Researcher: The target is the ATP-dependent Clp protease adapter protein ClpS, from Actinomycetes.

Its sequence: MSAPAEPEVDERVEEAADEATLADTPWQTIVWNDPVNLMSYVTYVFQKLFGYDKAKATALMLDVHHKGRATVSSGSREKVEGDVARLHAMGLWATMQRAS

The starting minibinder: GDEELEEILKGVSPEEAARQRIFRQIIKALRRKAKAHRGPLTEAAMRRIAREALREVKAEMTKLYPKDFVAGIIKILENNLELAFPFIEHFAAQ

Here is the predicted structure of the unmutated complex.
Amino acid sequence: MSAPAEPEVDERVEEAADEATLADTPWQTIVWNDPVNLMSYVTYVFQKLFGYDKAKATALMLDVHHKGRATVSSGSREKVEGDVARLHAMGLWATMQRAS
Amino acid sequence: GDEELEEILKGVSPEEAARQRIFRQIIKALRRKAKAHRGPLTEAAMRRIAREALREVKAEMTKLYPKDFVAGIIKILENNLELAFPFIEHFAAQ
């Protein structure tokens, strides 16, 4: 039984993808924890704006909540600028940074 | 403008929707005051911009929502003004 959707692979791929894709995606969208927005709202926005399933959106929201911030998207400067603007329109604390 | 936010808010509780409408007004006030600011954007200026935005939104939103509910949200942000600094810098640069 080879399962293409192993849960631990998804988690490890996400973390490894952040490290492995930093050279290929020069900009990152960062969402910061904010003291006003509810966790369920943040999860919902990640699903609506980025098309993430609930499990991925929830994992990112928990990083925001517990770690204070999360990288929620990456790509070209223009893509990330658009993502930041959309997050601001939805009332989320977002900035952008160069991956390296 | 607010049509996308209102569509998203159909999927949340009335309390959560009220919170998001208040927070959206805070972001709008921060944008307006940051864009109107003249002179260097020092830390002191950013704190002043944030406080003025919060005061304005508190006055406006207590006309629509219970005073303690609005004040609670505003107090949280007053205790964390520096979290608004990246927004103020972003808007001032536009």
């Amino acid at each position: 039984m080879s399962a293409p959707a192993e849960p631990e692979v998804d988690e490890r791929v996400e973390e490894a993808a952040d490290e492995a894709t930093l050279a290929d995606t020069p900009w990152q969208t960062i969402v910061w924890n904010d003291p006003v927005n509810l966790m369920s709202y943040v999860t919902y926005v990640f699903q609506k704006l980025f098309g993430y399933d609930k499990a991925k959106a929830t994992a990112l929201m928990l990083d925001v909540h517990h770690k204070g911030r999360a990288t929620v998207s990456s790509g070209s400067r223009e893509k990330v600028e658009g993502d930041v603007a959309r997050l601001h329109a939805m009332g989320l604390w977002a900035t952008m940074q160069r991956a390296s | 403008g607010d049509e996308e936010l209102e569509e998203i808010l159909k999927g949340v509780s009335p309390e959560e929707a009220a919170r998001q409408r208040i927070f959206r007004q805070i972001i709008k006030a921060l944008r307006r005051k940051a864009k109107a600011h003249r002179g260097p954007l020092t830390e002191a200026a950013m704190r002043r911009i944030a406080r003025e935005a919060l005061r304005e939104v508190k006055a406006e939103m207590t006309k629509l929502y219970p005073k303690d509910f609005v004040a609670g949200i505003i107090k949280i942000l007053e205790n964390n003004l520096e979290l608004a600094f990246p927004f103020i810098e972003h808007f001032a640069a536009q």

Modeller: All structures and binding changes here are computational predictions, not experimental observations.

Researcher: Binder Leu77, in helix 4, rests against the target's Pro35, Val36 and Trp93. What does Leu77→Trp do?

Modeller: Computed binding goes down sharply, so the starting design remains the current lead. No reliable bound arrangement emerges. The indole is probably too bulky for the space leucine occupies.

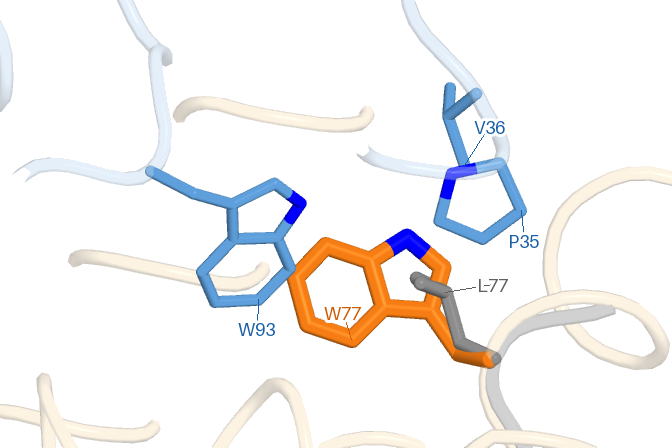
Leu77→Trp laid onto the earlier design's pose, with the old side chain gray, the new one orange, and target Pro35, Val36 and Trp93 blue. Throughout, dashed lines are the polar contacts of just the one model drawn; a bond that most other predictions lack is treated as absent in the text.

Researcher: In helix 2, binder Glu16 lies against target Tyr41. What about Glu16→Ile?

Modeller: The predicted effect is neutral, and the substitution is not kept. Isoleucine touches target Leu38 instead, perhaps trading one contact for another of similar worth.

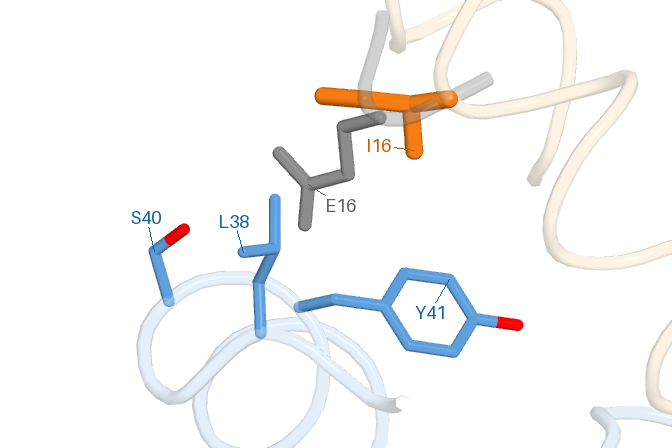
Glu16→Ile beside target Leu38, Ser40 and Tyr41.

Researcher: Further along that helix, Ile27 meets target Gly91. How does Ile27→Tyr fare?

Modeller: It is predicted to destabilize the complex, so isoleucine stays. The variant's placement is uncertain, but glycine lets a helix approach closely, which may leave too little room for a tyrosine ring.

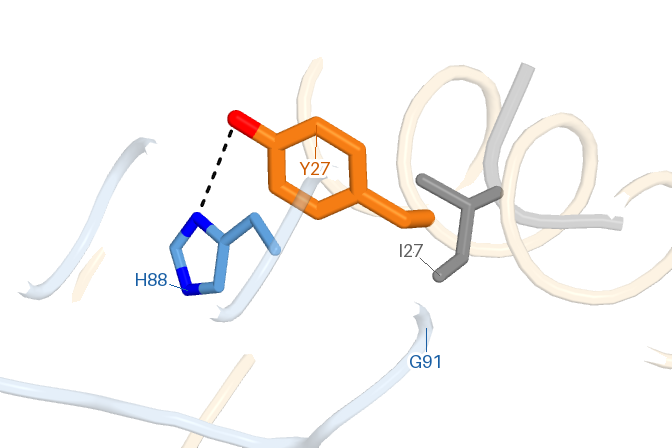
Ile27→Tyr with target His88 and Gly91.

Researcher: Back at the binder glutamate next to target Tyr41, what happens with Glu16→Arg?

Modeller: The predicted effect is negative, and the current lead stands. There are no dependable contacts to read. Since isoleucine is tolerated, losing the negative charge seems less of a problem than adding a long, positive side chain.

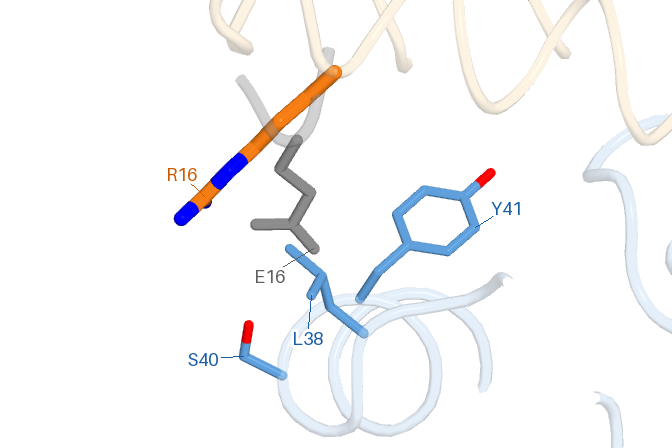
Glu16→Arg near target Leu38, Ser40 and Tyr41.

Researcher: And Glu16→Lys, at that same contact with target Tyr41?

Modeller: Computed binding goes down, so glutamate remains. This variant also lacks a settled position on the target. Its agreement with arginine suggests that positive charge suits this spot poorly.

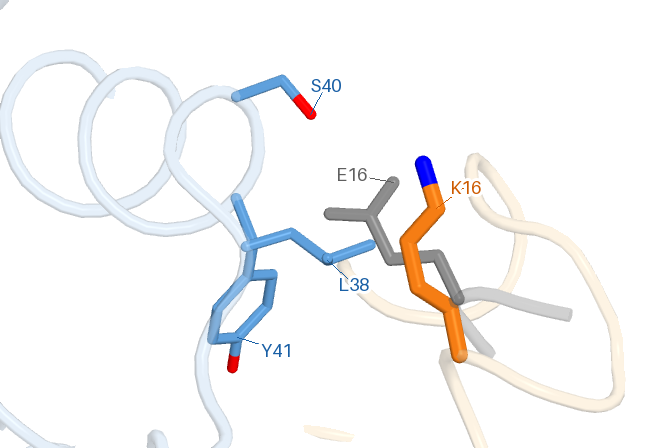
Glu16→Lys alongside target Leu38, Ser40 and Tyr41.

Researcher: Binder Phe23, in helix 2, covers target Val36, Gly91 and Trp93. What follows from Phe23→Glu?

Modeller: It is predicted to destabilize the complex severely and is dropped. The binder cannot be placed with confidence. A plausible cause is the cost of burying a charged carboxylate among these uncharged residues.

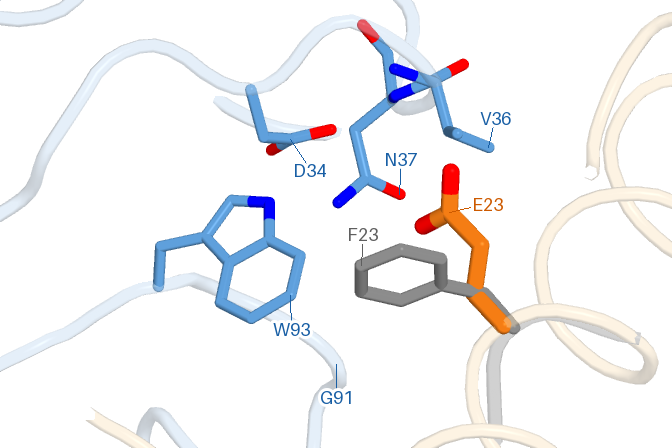
Phe23→Glu laid onto the earlier design's pose, with target Asp34, Val36, Asn37, Gly91 and Trp93.

Researcher: His90, in the binder's helix 5, has no consistent partner on the target. What does His90→Ile give?

Modeller: A negative predicted effect, so histidine stays. No trustworthy bound structure results, and the contacts do not explain the loss.

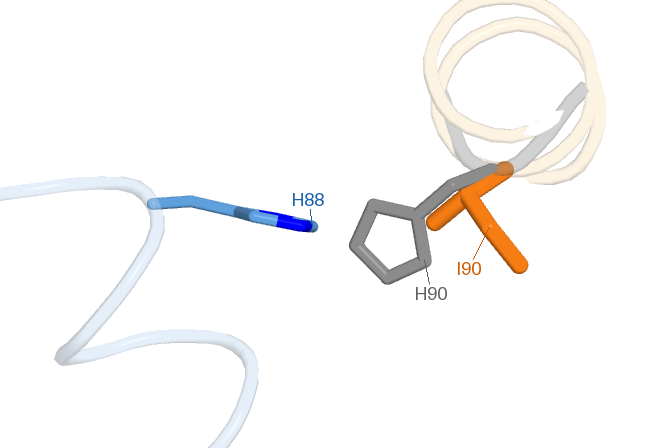
His90→Ile overlaid on the earlier design's pose, near target His88.

Researcher: Binder Ile76, in helix 4, leans on target Pro35. How about Ile76→Phe?

Modeller: Computed binding goes down, and the current lead is unchanged. How this variant sits is unclear. Aromatic rings often pair well with proline, but this one may be too large or rigid to fit beside the target loop.

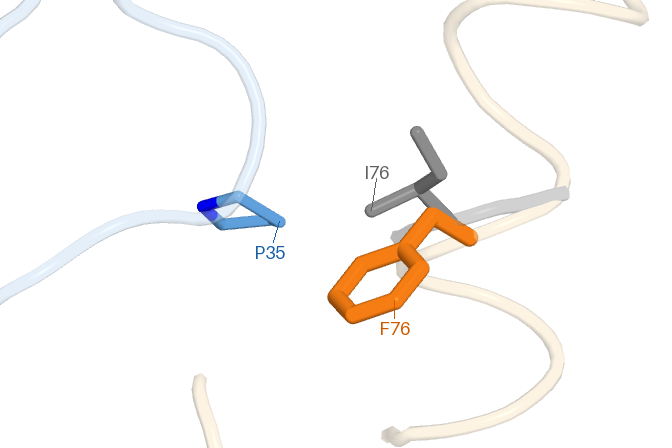
Ile76→Phe next to target Pro35.

Researcher: In helix 5, binder Phe87 contacts target His88 and Trp93. What is the result of Phe87→Leu?

Modeller: Computed binding goes up greatly, and this variant becomes the current lead. Leucine keeps the same partners, while far along the binder, Val12 now reaches target Tyr41. The smaller hydrophobic side chain may let the whole binder settle more snugly.

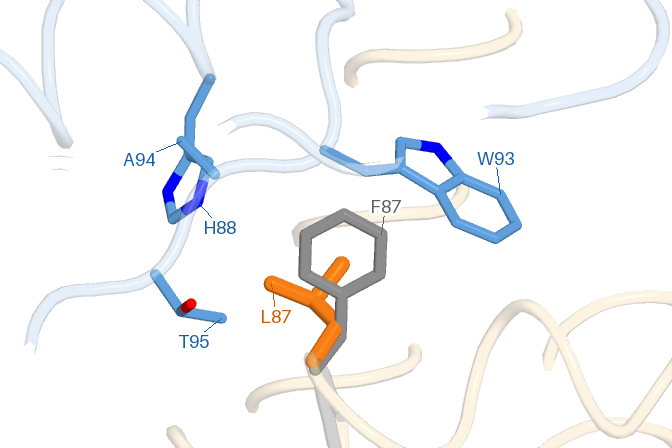
Phe87→Leu with the old binder laid onto the new pose, showing target His88, Trp93, Ala94 and Thr95.

Researcher: In this lead, binder His90 touches target Thr95 and Met96. What does His90→Tyr do?

Modeller: It is predicted to stabilize the complex and is carried forward with Leu87. Tyrosine meets the same residues, and its larger ring probably covers that target strand more fully. Isoleucine lacks such a flat face, though its result comes from a binder that still has Phe87, so the comparison is imperfect.

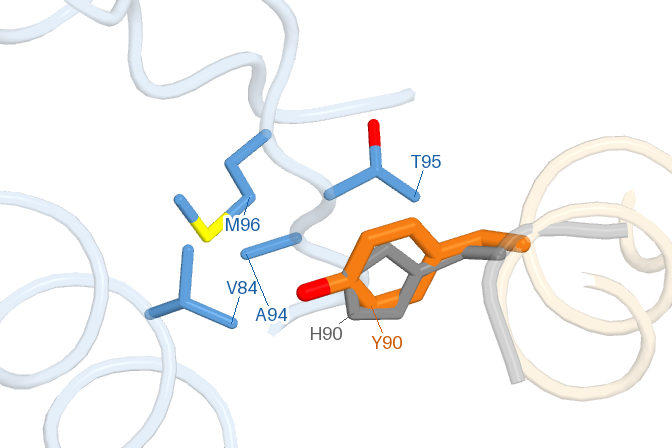
His90→Tyr with target Val84, Ala94, Thr95 and Met96.

Researcher: Leu83, also in helix 5, sits against target Pro35. What about Leu83→Ser?

Modeller: Computed binding is about the same, so leucine is retained. Serine contacts target Trp93 instead, suggesting that a large hydrophobic group is optional here.

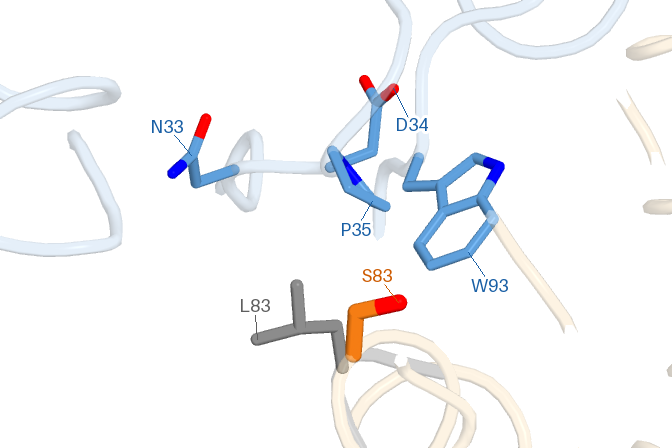
Leu83→Ser among target Asn33, Asp34, Pro35 and Trp93.

Researcher: Asn80, in a binder loop, also touches target Pro35. How does Asn80→Trp compare?

Modeller: The predicted effect is negligible, and asparagine stays. Tryptophan still meets Pro35, and binder Leu83 picks up target Asp34. Much of the added ring may simply face solvent.

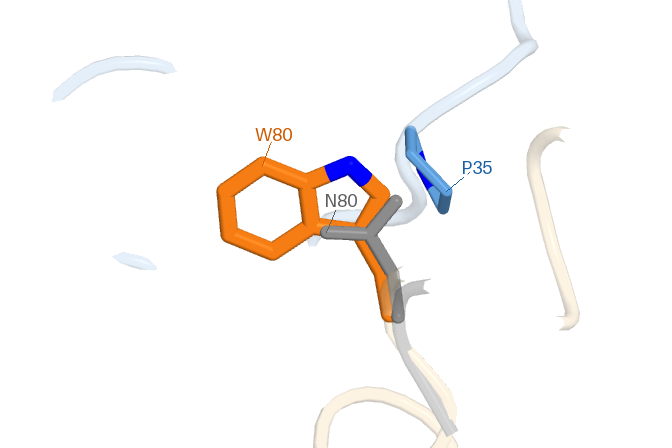
Asn80→Trp beside target Pro35.

Researcher: Binder Phe23 now lies against target Asp34, Val36, Gly91 and Trp93. What happens with Phe23→Ser?

Modeller: The predicted effect is positive, and Ser23 joins the current lead. Serine stays close to target Val36 and Gly91, and hydrogen-bonds to Asn37, Trp93 and the Gly91 backbone. A small, neutral hydroxyl apparently satisfies polar groups that phenylalanine cannot, without the length and charge of glutamate.

The surroundings shift too. Binder Glu15 gains contact with target Leu38, while binder Glu16 and Arg19 form hydrogen bonds to target Ser40 and the Val36 backbone, respectively. In exchange, binder Leu5 leaves target Arg86, and binder Gln20 and Arg24 lose their respective hydrogen bonds to target Asn37 and the Ala89 backbone.

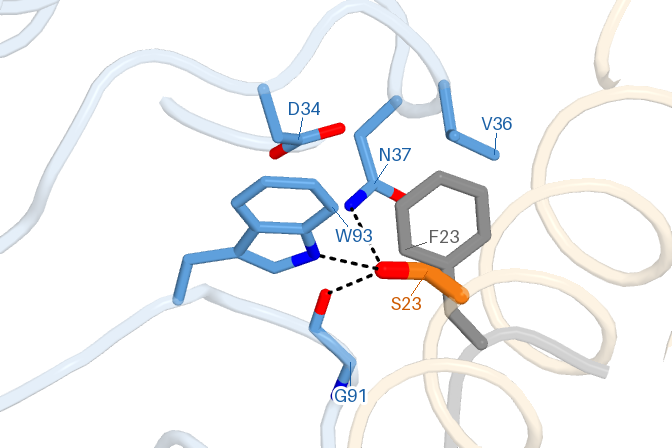
Phe23→Ser with target Asp34, Val36, Asn37, Gly91 and Trp93.

Researcher: Gln20, in the binder's helix 2, still rests on target Tyr41. What does Gln20→Ala change?

Modeller: Computed binding holds level, and the substitution is left out. Alanine maintains the Tyr41 contact. Binder Glu4 gains target Met90 and binder Ile27 gains target Leu92, while binder Ile22 loses target Val36. The glutamine amide seems dispensable in this lead.

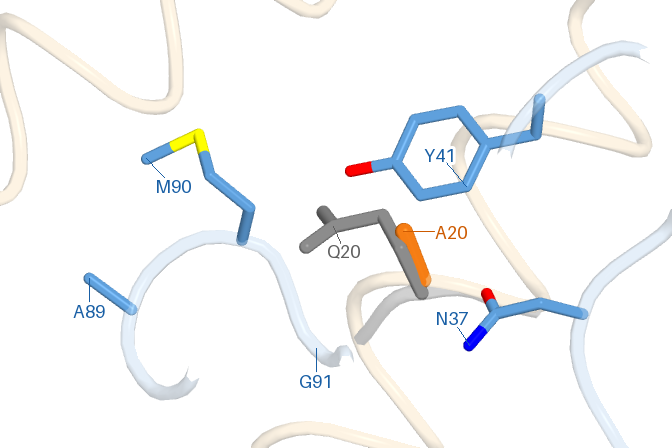
Gln20→Ala near target Asn37, Tyr41, Ala89, Met90 and Gly91.

Researcher: Its neighbour Arg19 hydrogen-bonds to the target's Val36 backbone and lies along Val36 and Leu38. And Arg19→Leu?

Modeller: It is predicted to leave the complex about as stable, so arginine remains. Leucine touches both residues without the hydrogen bond, and binder Ile22 slips off target Val36. Hydrophobic contact may make up for the missing bond.

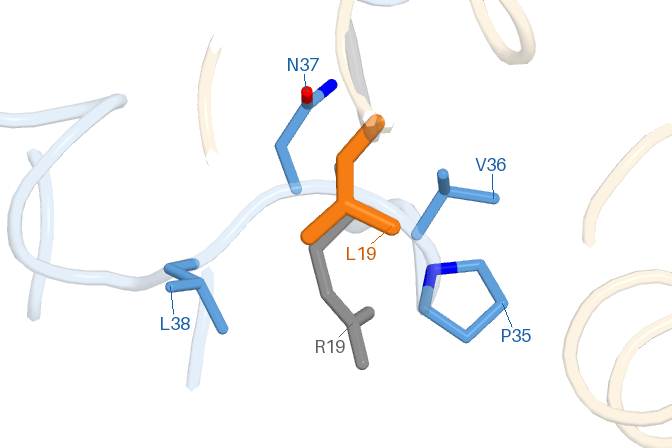
Arg19→Leu alongside target Pro35, Val36, Asn37 and Leu38.

Researcher: In helix 1, binder Leu9 contacts target Tyr41 and Met90. How does Leu9→Ile fare?

Modeller: There is essentially no predicted effect, and leucine stays. Isoleucine has the same partners, and binder Arg24 regains its hydrogen bond to the target's Ala89 backbone. Either branched shape appears to serve this patch.

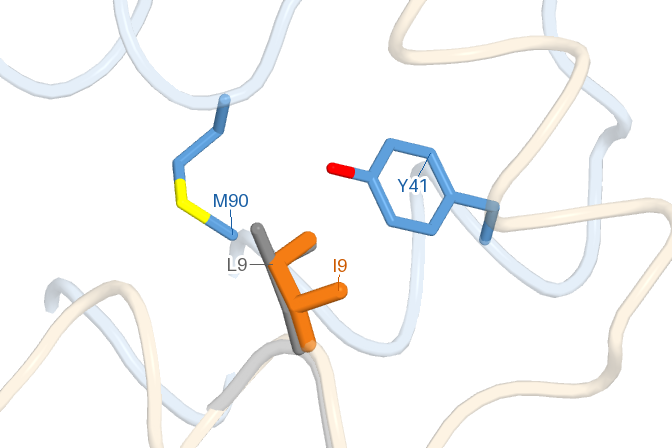
Leu9→Ile with target Tyr41 and Met90.

Researcher: Which variant ranks highest overall?

Modeller: Phe23→Ser/Phe87→Leu/His90→Tyr, with computed binding far above the start and a confidently predicted interface.

Its sequence: GDEELEEILKGVSPEEAARQRISRQIIKALRRKAKAHRGPLTEAAMRRIAREALREVKAEMTKLYPKDFVAGIIKILENNLELAFPLIEYFAAQ

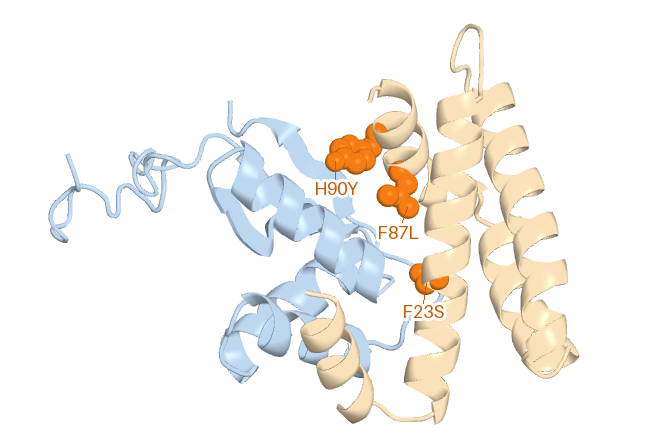
The whole Phe23→Ser/Phe87→Leu/His90→Tyr complex, with the target pale blue, the binder pale orange and the substituted side chains as orange spheres.

Researcher: What does this target want from a binder?

Modeller: The predictions favor medium-sized aliphatic side chains around the target's loops: binder Ile76 on target Pro35, Leu77 on Pro35 and Trp93, Leu87 on Trp93, and Ile27 on His88, Gly91 and Trp93. Among these, they favor a small, neutral hydrogen-bonding residue at binder position 23, facing target Asn37, Gly91 and Trp93. At binder position 90 they prefer tyrosine, lying over target Val84, Thr95 and Met96.

Binder Leu5, Ile8, Leu9 and Val12 extend the modelled interface across the target patch formed by Tyr41, Tyr44 and Met90. Binder positions 9, 19, 20, 80 and 83 each tolerate the alternative considered, and position 16 accepts isoleucine.

The predictions argue against bulky aromatics at binder positions 27, 76, 77 and 87, positive charge at 16, glutamate at 23 and, at least in the starting design, isoleucine at 90.